The target is the protein component of ribonuclease P from Gammaproteobacteria.

Target sequence: MCQGFSRDKRLLDAEQFKAVFDAPDSRANGRDVLLLARKNGLQAPRLGLVIGKKSVKLAVQRNRLKRLIRTAFRLNQSALAGLDIVVLARKGLAEQGNDEFTRQLESLWQRLLRKFK

Starting nanobody, numbered sequentially along the chain: QVQLQESGGGLVQPGGSLRLSCAASGFTSDDISMRWYRQAPGEEREFVAFIIWSIGITNYADSVKGRFTISRDNGKNTLYLQMNSLKPEDTAVYFCVAQDFLAGRSWGQGTQVTVSS

This is the structural model for those sequences.
Amino acid sequence: MCQGFSRDKRLLDAEQFKAVFDAPDSRANGRDVLLLARKNGLQAPRLGLVIGKKSVKLAVQRNRLKRLIRTAFRLNQSALAGLDIVVLARKGLAEQGNDEFTRQLESLWQRLLRKFK
Amino acid sequence: QVQLQESGGGLVQPGGSLRLSCAASGFTSDDISMRWYRQAPGEEREFVAFIIWSIGITNYADSVKGRFTISRDNGKNTLYLQMNSLKPEDTAVYFCVAQDFLAGRSWGQGTQVTVSS
Repeated sequence: MCQGFSRDKRLLDAEQFKAVFDAPDSRANGRDVLLLARKNGLQAPRLGLVIGKKSVKLAVQRNRLKRLIRTAFRLNQSALAGLDIVVLARKGLAEQGNDEFTRQLESLWQRLLRKFK
Repeated sequence: QVQLQESGGGLVQPGGSLRLSCAASGFTSDDISMRWYRQAPGEEREFVAFIIWSIGITNYADSVKGRFTISRDNGKNTLYLQMNSLKPEDTAVYFCVAQDFLAGRSWGQGTQVTVSS
């Protein structure tokens, strides 16, 4: 059982997804992946994932990418504080291995944050 | 370029139902969000409903919650708006809107919905 902390506080709901899509404050375009960010007025970051079947056909690959993104998000929480972030997968993303994708994510976090410094 | 064509508007009595369709073409990726907006004579365009195309997350204006349902058919690239329990206040031109982060926003031409006795 979870330790009593609500997991919903770190995930975007539908209204928050819409706000990021309507007016992102920053974006970072990578190889087969796009990040969008919007200020949220909180001390914590929140994450939304858009990983569709047309971009990533196999469920095992969608689950792998989600896990990698959530791990990178958790490890960068302090730097990402105050942002609602959407990660969007494009066709071809599943072809990246774990190390390659993780390195890309680290670069993309920094590019995304540059708008806010 | 994304191209949008609405249909299904018409005249209906209060309490009635209509289903609007929006045929969409020219999509280049899974990172599409779709919306319905409406505009009554002399009014500004008003948000009605939102959907993230690939994953089906939806959001609605308070004025239509519980009465309207946005949906899509991936096989036909068609967006729908099911409008139930229609009121005279729902009278407007309804617009289908697509947001593709590579191509920006595209608007349809609109379809007239009139709710009158």

Every structure here is computed, and every reported effect is a prediction about the modelled interface, not a measurement.

## Design 1: I52->M

The change I52->M is expected to reduce affinity. In the starting binder, I52 sits in CDR2 and nestles against a hydrophobic patch formed by the target's F17, F21 and V50. Methionine keeps F21 and V50 but loses F17. Elsewhere, binder S33 leaves F21, while binder F101 picks up target L88 and drops its backbone hydrogen bond to target R27. A flexible, unbranched chain probably fills this patch less snugly, and the starting design remains the running best.

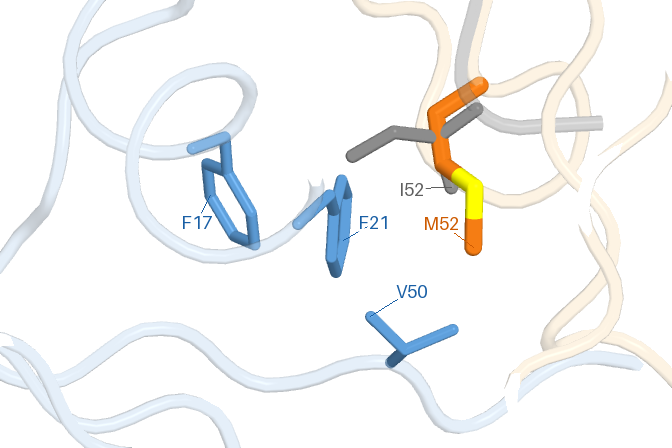
I52->M beside target F17, F21 and V50, with the old side chain in gray, the new one in orange and target residues in blue. The close-ups each come from a single predicted structure, whose polar contacts are dashed; the discussion ignores those that don't recur across predictions.

## Design 2: I52->T

With I52->T, predicted binding is much weaker. Threonine is branched like isoleucine, but it is shorter and polar, and of the target's hydrophobic patch it reaches only F21. Losing both F17 and V50 suggests that this position needs nonpolar bulk as well as shape. I52 stays.

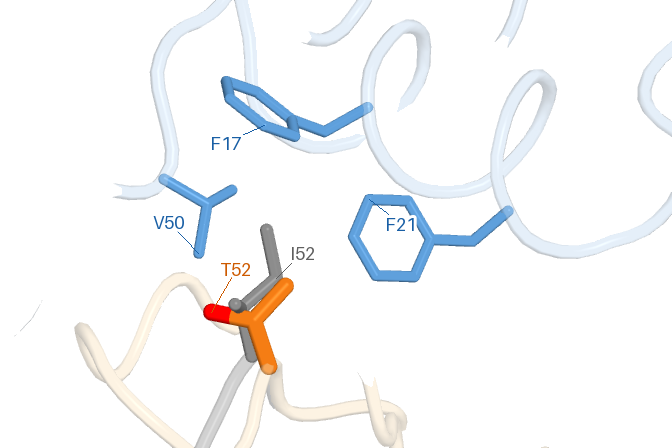
I52->T with target F17, F21 and V50.

## Design 3: D31->L + T58->M

Predicted binding is essentially unchanged by D31->L + T58->M. In CDR1, D31 forms a salt bridge with target R90 and lies against target L88, whereas leucine finds no lasting partner. Position 58 in CDR2 only grazes target A14 with either side chain. Binder F101 also loses target F21 and L36. The contacts don't explain why these losses cost so little, and neither change is kept.

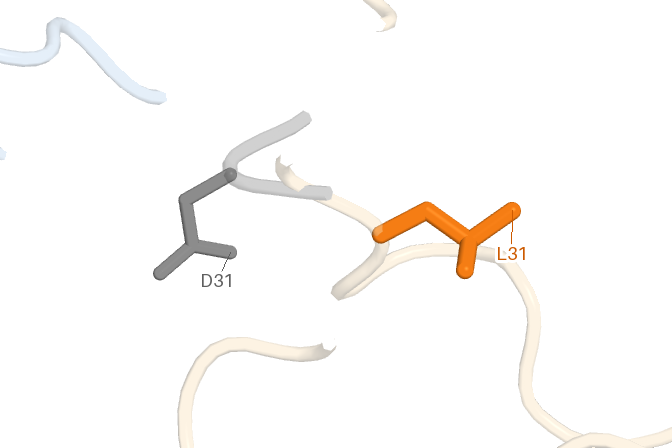
D31->L, with the old binder laid onto the new pose and no target residue close enough to draw.

## Design 4: R105->Y

The predicted effect of R105->Y is positive. The CDR3 arginine forms a salt bridge with D22 on a target helix, while tyrosine just brushes D22 and its neighbor F21. Binder D31 also slips off target L88, so the contacts offer no clear reason for the gain. One possibility is that D22, already paired with binder R35, has little use for another positive partner. This design becomes the running best.

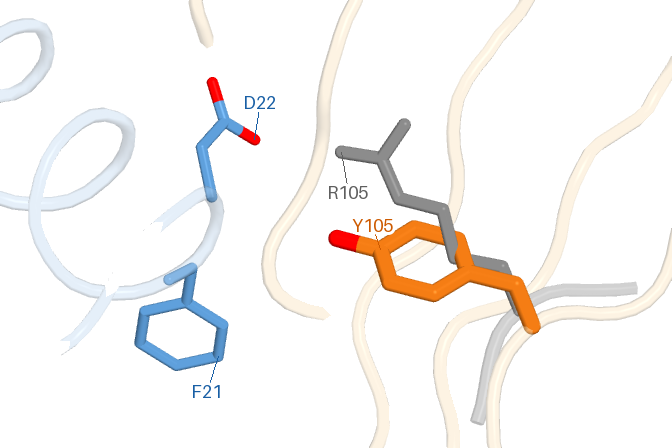
R105->Y next to target F21 and D22.

## Design 5: R35->Y + I55->A

Together, R35->Y + I55->A are predicted to be very harmful, and the binder no longer settles into a reliable position on the target. In the running best, R35 in CDR1 pairs with target D22, and I55 in CDR2 covers target V50. Tyrosine has no charge to offer and alanine has little reach, so either loss could be responsible. Both changes are dropped.

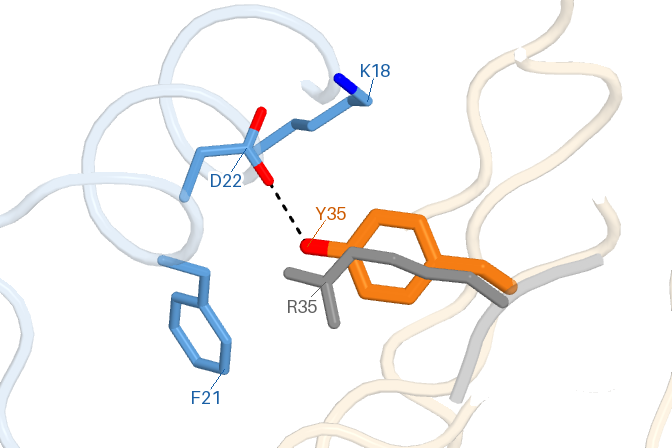
R35->Y with target K18, F21 and D22.

## Design 6: G104->E

G104->E reduces predicted binding. Neither residue at this CDR3 position makes a persistent contact with the target, but nearby binder F101 loses target L36. Glycine allows backbone shapes that other residues resist, so replacing it may nudge the loop. The running best keeps G104.

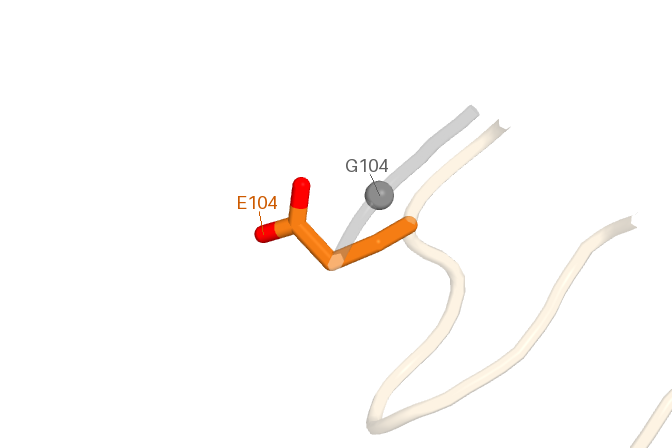
G104->E, with no target residue near enough to be shown.

## Design 7: F50->Y + F101->Y + Y105->R

The combination F50->Y + F101->Y + Y105->R has a strongly negative predicted effect, leaving the binder's placement uncertain. In the running best, CDR2's F50 rests against target K18 and F21, and CDR3's F101 against target F21, L34 and L36. Adding hydroxyl groups to rings in such largely nonpolar surroundings may be costly. However, the design also undoes the helpful change at 105, so the blame can't be assigned. None is kept.

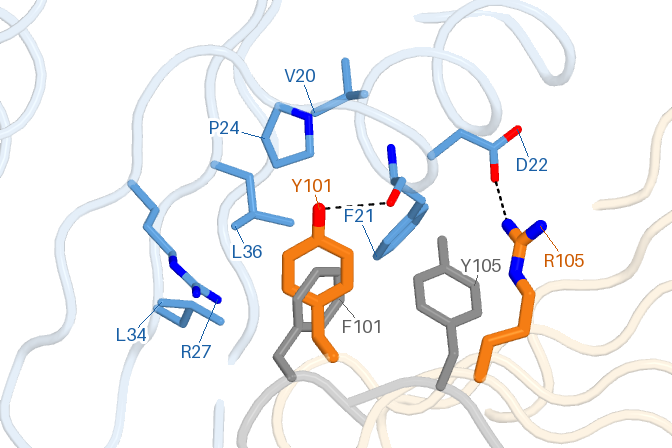
F101->Y and Y105->R among target residues including F21, D22, L34 and L36.

## Design 8: F50->W + I52->L + Y105->M

Predicted binding is far weaker with F50->W + I52->L + Y105->M. Tryptophan keeps target K18 and F21 and adds F17, and leucine touches the same target residues as isoleucine. Methionine loses the tyrosine's light touch on target F21 and D22, and binder S33 comes away from F21. Such modest differences hardly account for the drop, though a larger ring beside a reshaped residue 52 might crowd the patch. The running best stands.

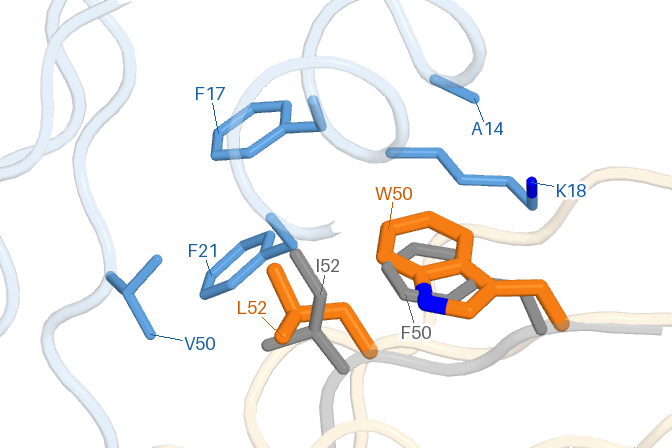
F50->W and I52->L facing target A14, F17, K18, F21 and V50.

## Design 9: I55->P + F101->W + L102->F

I55->P + F101->W + L102->F is expected to reduce affinity sharply. Proline gives up target V50 and merely skims target L49. Tryptophan retains the contacts of F101 and adds target P24, while position 102 stays at the fringe of target R90. Binder N77 gains a hydrogen bond to target K54. A proline that stiffens CDR2 and uncovers V50 is a plausible culprit, but it isn't tested alone. All three changes are discarded.

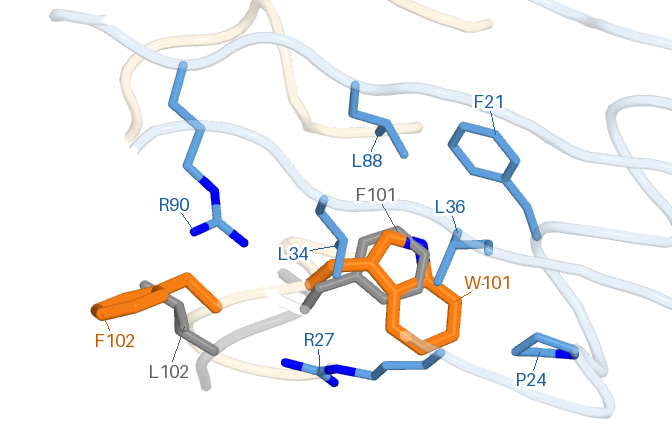
F101->W and L102->F with target residues including F21, P24, L34, L36 and R90.

## Design 10: D30->L + I57->W + N59->F

For D30->L + I57->W + N59->F, the predicted effect is strongly negative. Leucine in CDR1 loses a faint contact with target S55. In CDR2, tryptophan keeps target F17 but loses A14, and phenylalanine lies along target K18, as asparagine did.

The whole binder shifts, perhaps to accommodate the larger rings. Although its D31 reaches target L34, its I52 leaves target F17 and V50, and its S33 leaves F21. Binder R35 and R72 end up near target K18 and K54, respectively, where like charges should repel. Nothing is carried forward.

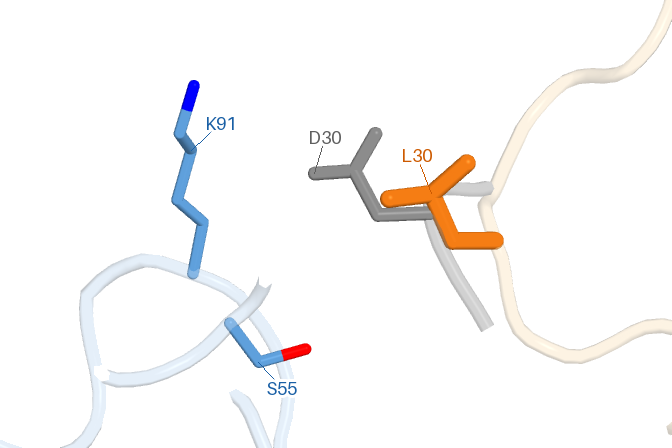
D30->L near target S55 and K91.

## Design 11: S33->A + F101->W

S33->A + F101->W is expected to enhance affinity. Alanine in CDR1 keeps the contact with target F21 while shedding a polar hydroxyl. Tryptophan leaves target F21 and L36 and spreads across target D32, V33, L34, L88, A89 and R90, keeping the backbone hydrogen bond to R27 and adding a hydrogen bond to N29. Meanwhile, binder I32 settles against target F21 and L88, and binder D30 forms a salt bridge with R90.

A broad ring seems well suited to these target strands. Yet the same tryptophan sat differently in design 9, so its neighbors probably matter, and the credit belongs to the pair. This is the new running best.

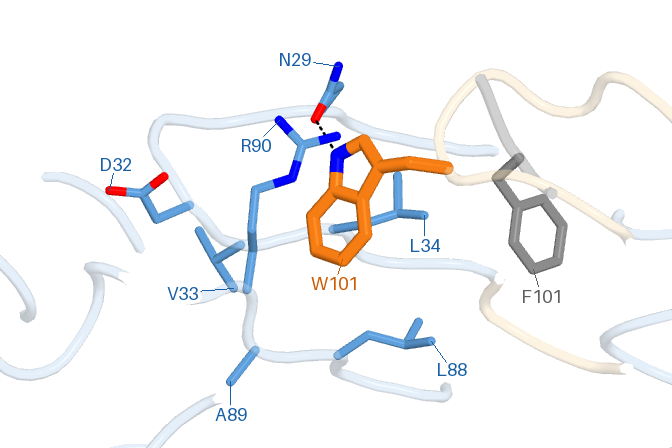
F101->W with target N29, D32, V33, L34, L88, A89 and R90.

## Design 12: Y105->R

Y105->R makes predicted binding weaker. The restored arginine only grazes target D22 and does not recover its salt bridge. Binder W101 loses its hydrogen bond to target N29 and its contact with target D32, and binder I55 loses a contact with F17. This agrees with design 4 and hints that Y105 helps indirectly, by supporting CDR3. It stays.

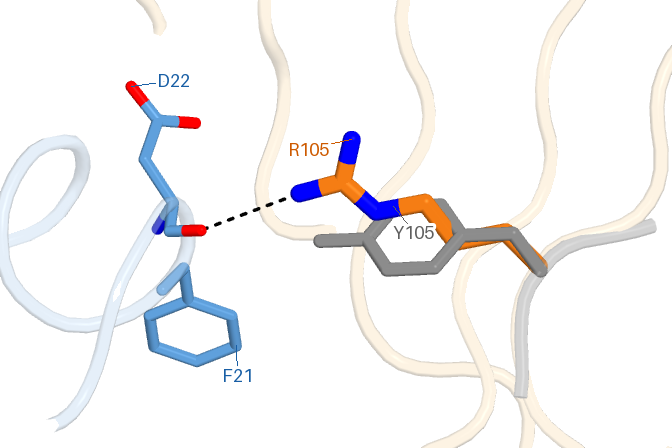
Y105->R alongside target F21 and D22.

## Design 13: S54->A + A103->L + G104->E

Predicted binding is improved by S54->A + A103->L + G104->E. In CDR3, A103 scarcely reaches target R27, but the longer leucine lies against both R27 and L36, the residue that position 101 vacated. The backbone hydrogen bond to R27 passes from binder W101 to L102. W101 also loses target D32, and binder I55 loses F17.

Position 54 in CDR2 still only brushes target V50 and G52, and E104 has no regular partner. The leucine is the likeliest contributor, especially as G104->E was unfavorable alone in an earlier background, but no variant isolates it. All three changes enter the running best.

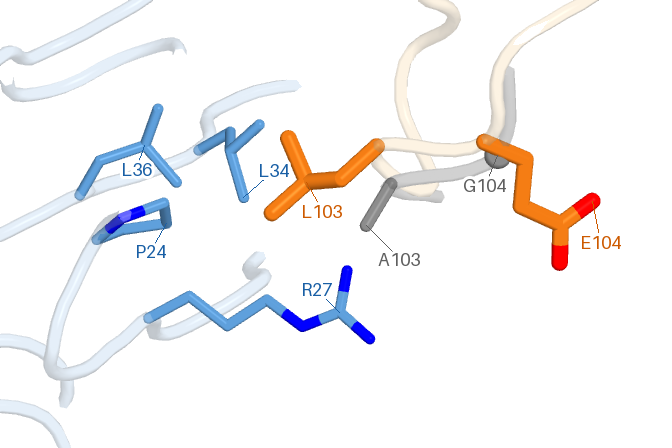
A103->L and G104->E with target P24, R27, L34 and L36.

## Design 14: R35->T + I57->V

R35->T + I57->V greatly reduces predicted binding. Threonine is short and uncharged, so the salt bridge to target D22 disappears. Valine holds on to target A14 but no longer reaches F17. Binder N59 moves from target K18 to A14, and binder Q99 gains contact with F21. These adjustments apparently can't make up for trimming both side chains, and the changes are dropped.

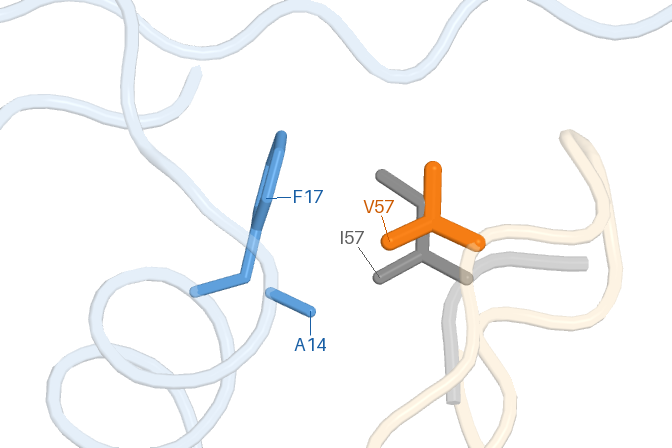
I57->V beside target A14 and F17.

## Design 15: R35->K

The change R35->K is predicted to be harmful. Lysine keeps the salt bridge with target D22, so the contacts alone don't explain the loss. Arginine's flat guanidinium group can meet a carboxylate with paired hydrogen bonds, which suggests that geometry counts here along with charge. R35 is retained.

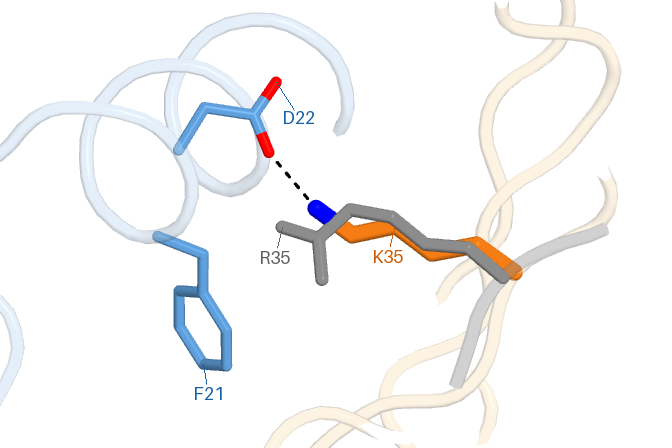
R35->K with target F21 and D22.

## Design 16: I32->W + A54->L + N59->Y

With I32->W + A54->L + N59->Y, predicted binding is reduced. CDR2 gains contacts: leucine reaches target V50, and tyrosine lies along target A14, E15 and K18, hydrogen bonding to E15. Binder D30 and Q99 also pick up target K54 and F21, respectively.

In CDR1, however, tryptophan loses the isoleucine's hold on target F21 and L88. The salt bridge to R90 passes from binder D30 to D31, and W101 loses target A89. The hydrophobic losses may outweigh the gains, and the running best is unchanged.

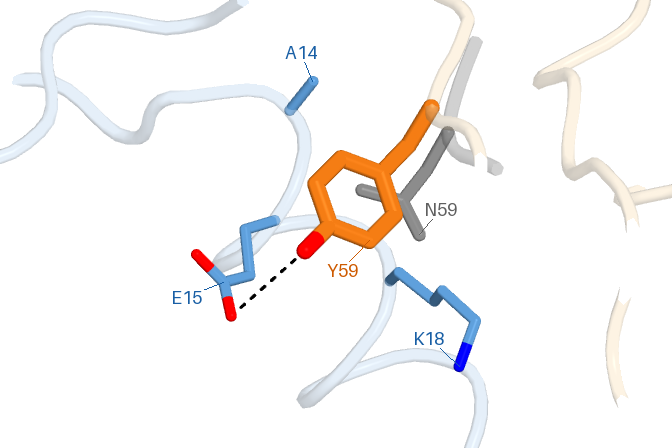
N59->Y against target A14, E15 and K18.

## Design 17: I32->H + T58->V

The predicted effect of I32->H + T58->V is negative. Histidine also fails to hold target F21 and L88, while position 58 remains marginal to target A14. Binder D30 trades its R90 salt bridge for hydrogen bonds to target S55 and the backbone of K54, and W101 loses target L88 and A89. As in design 16, a ring at 32 may be unsettling the tryptophan's site. Neither change is kept.

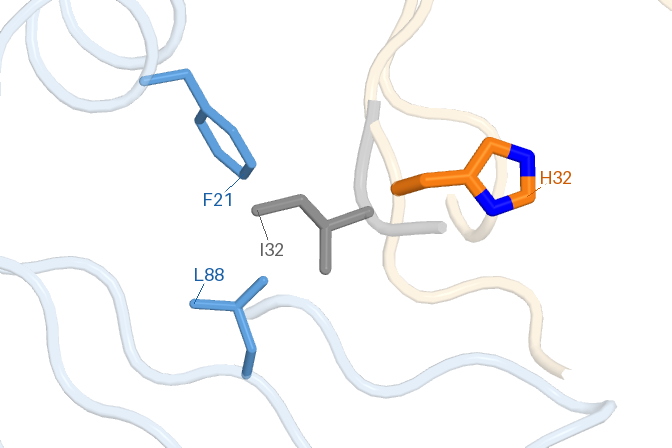
I32->H near target F21 and L88.

## Design 18: D30->S

D30->S is predicted to be harmless, with no clear gain either. Serine gives up the salt bridge to target R90 and stays only loosely in touch with it. R90 lies in a loop, where water may compete for its charge and make the pairing worth little. The running best keeps D30.

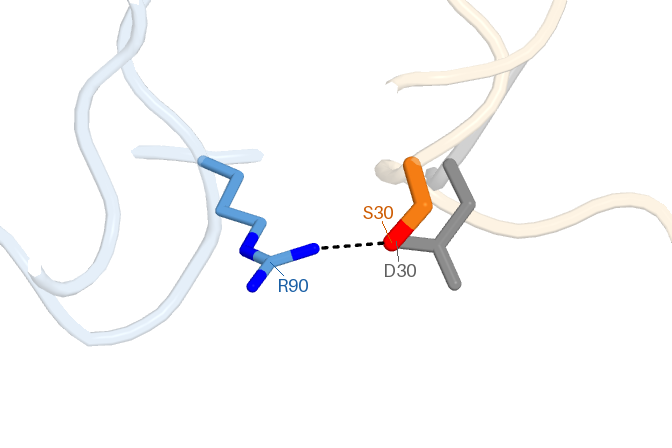
D30->S with target R90.

## Design 19: I32->F + F50->T

Predicted binding is much weaker after I32->F + F50->T, and no dependable binding arrangement emerges. Both original residues touch target F21, with I32 also meeting L88 and F50 meeting K18. A bulky ring on one side and a small polar group on the other could disrupt the fit around F21, though their effects can't be separated. Both are dropped.

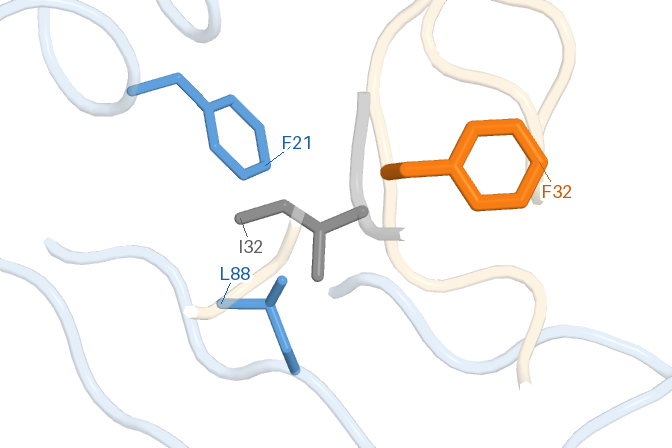
I32->F with target F21 and L88.

## The overall best

Design 13 is the best overall, with a confidently modelled interface and far stronger predicted binding than the start. It carries S33->A + S54->A + F101->W + A103->L + G104->E + R105->Y.

Final sequence: QVQLQESGGGLVQPGGSLRLSCAASGFTSDDIAMRWYRQAPGEEREFVAFIIWAIGITNYADSVKGRFTISRDNGKNTLYLQMNSLKPEDTAVYFCVAQDWLLEYSWGQGTQVTVSS

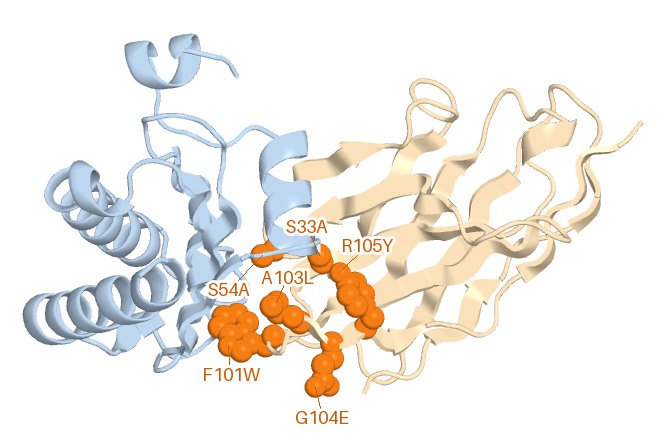
The final complex, with the target in pale blue, the binder in pale orange and side chains that differ from the start as orange spheres.

## What this target wants

The predictions favor a close, nonpolar fit around the target's helical F17 and F21 and the neighboring V50. Binder I32, A33, F50, I52, I55 and I57 supply it, with the clearest evidence for isoleucine at 52. At 35 they favor arginine facing target D22, where even lysine falls short.

Along the target's strands, the favored CDR3 has tryptophan at 101, covering L34, L88 and A89 and hydrogen bonding to N29, and leucine at 103, against R27 and L36. Both arrive with other changes. Tyrosine is preferred to arginine at 105, while the salt bridge from binder D30 to target R90 appears dispensable.

The predictions argue against shorter or more flexible residues at 52. More tentatively, since these come from combined changes, they disfavor rings at 32, replacing F50, alanine or proline at 55, and shifts that bring positive charges near target K18 or K54. Extra contacts appear to help only when the fit around F21 is preserved.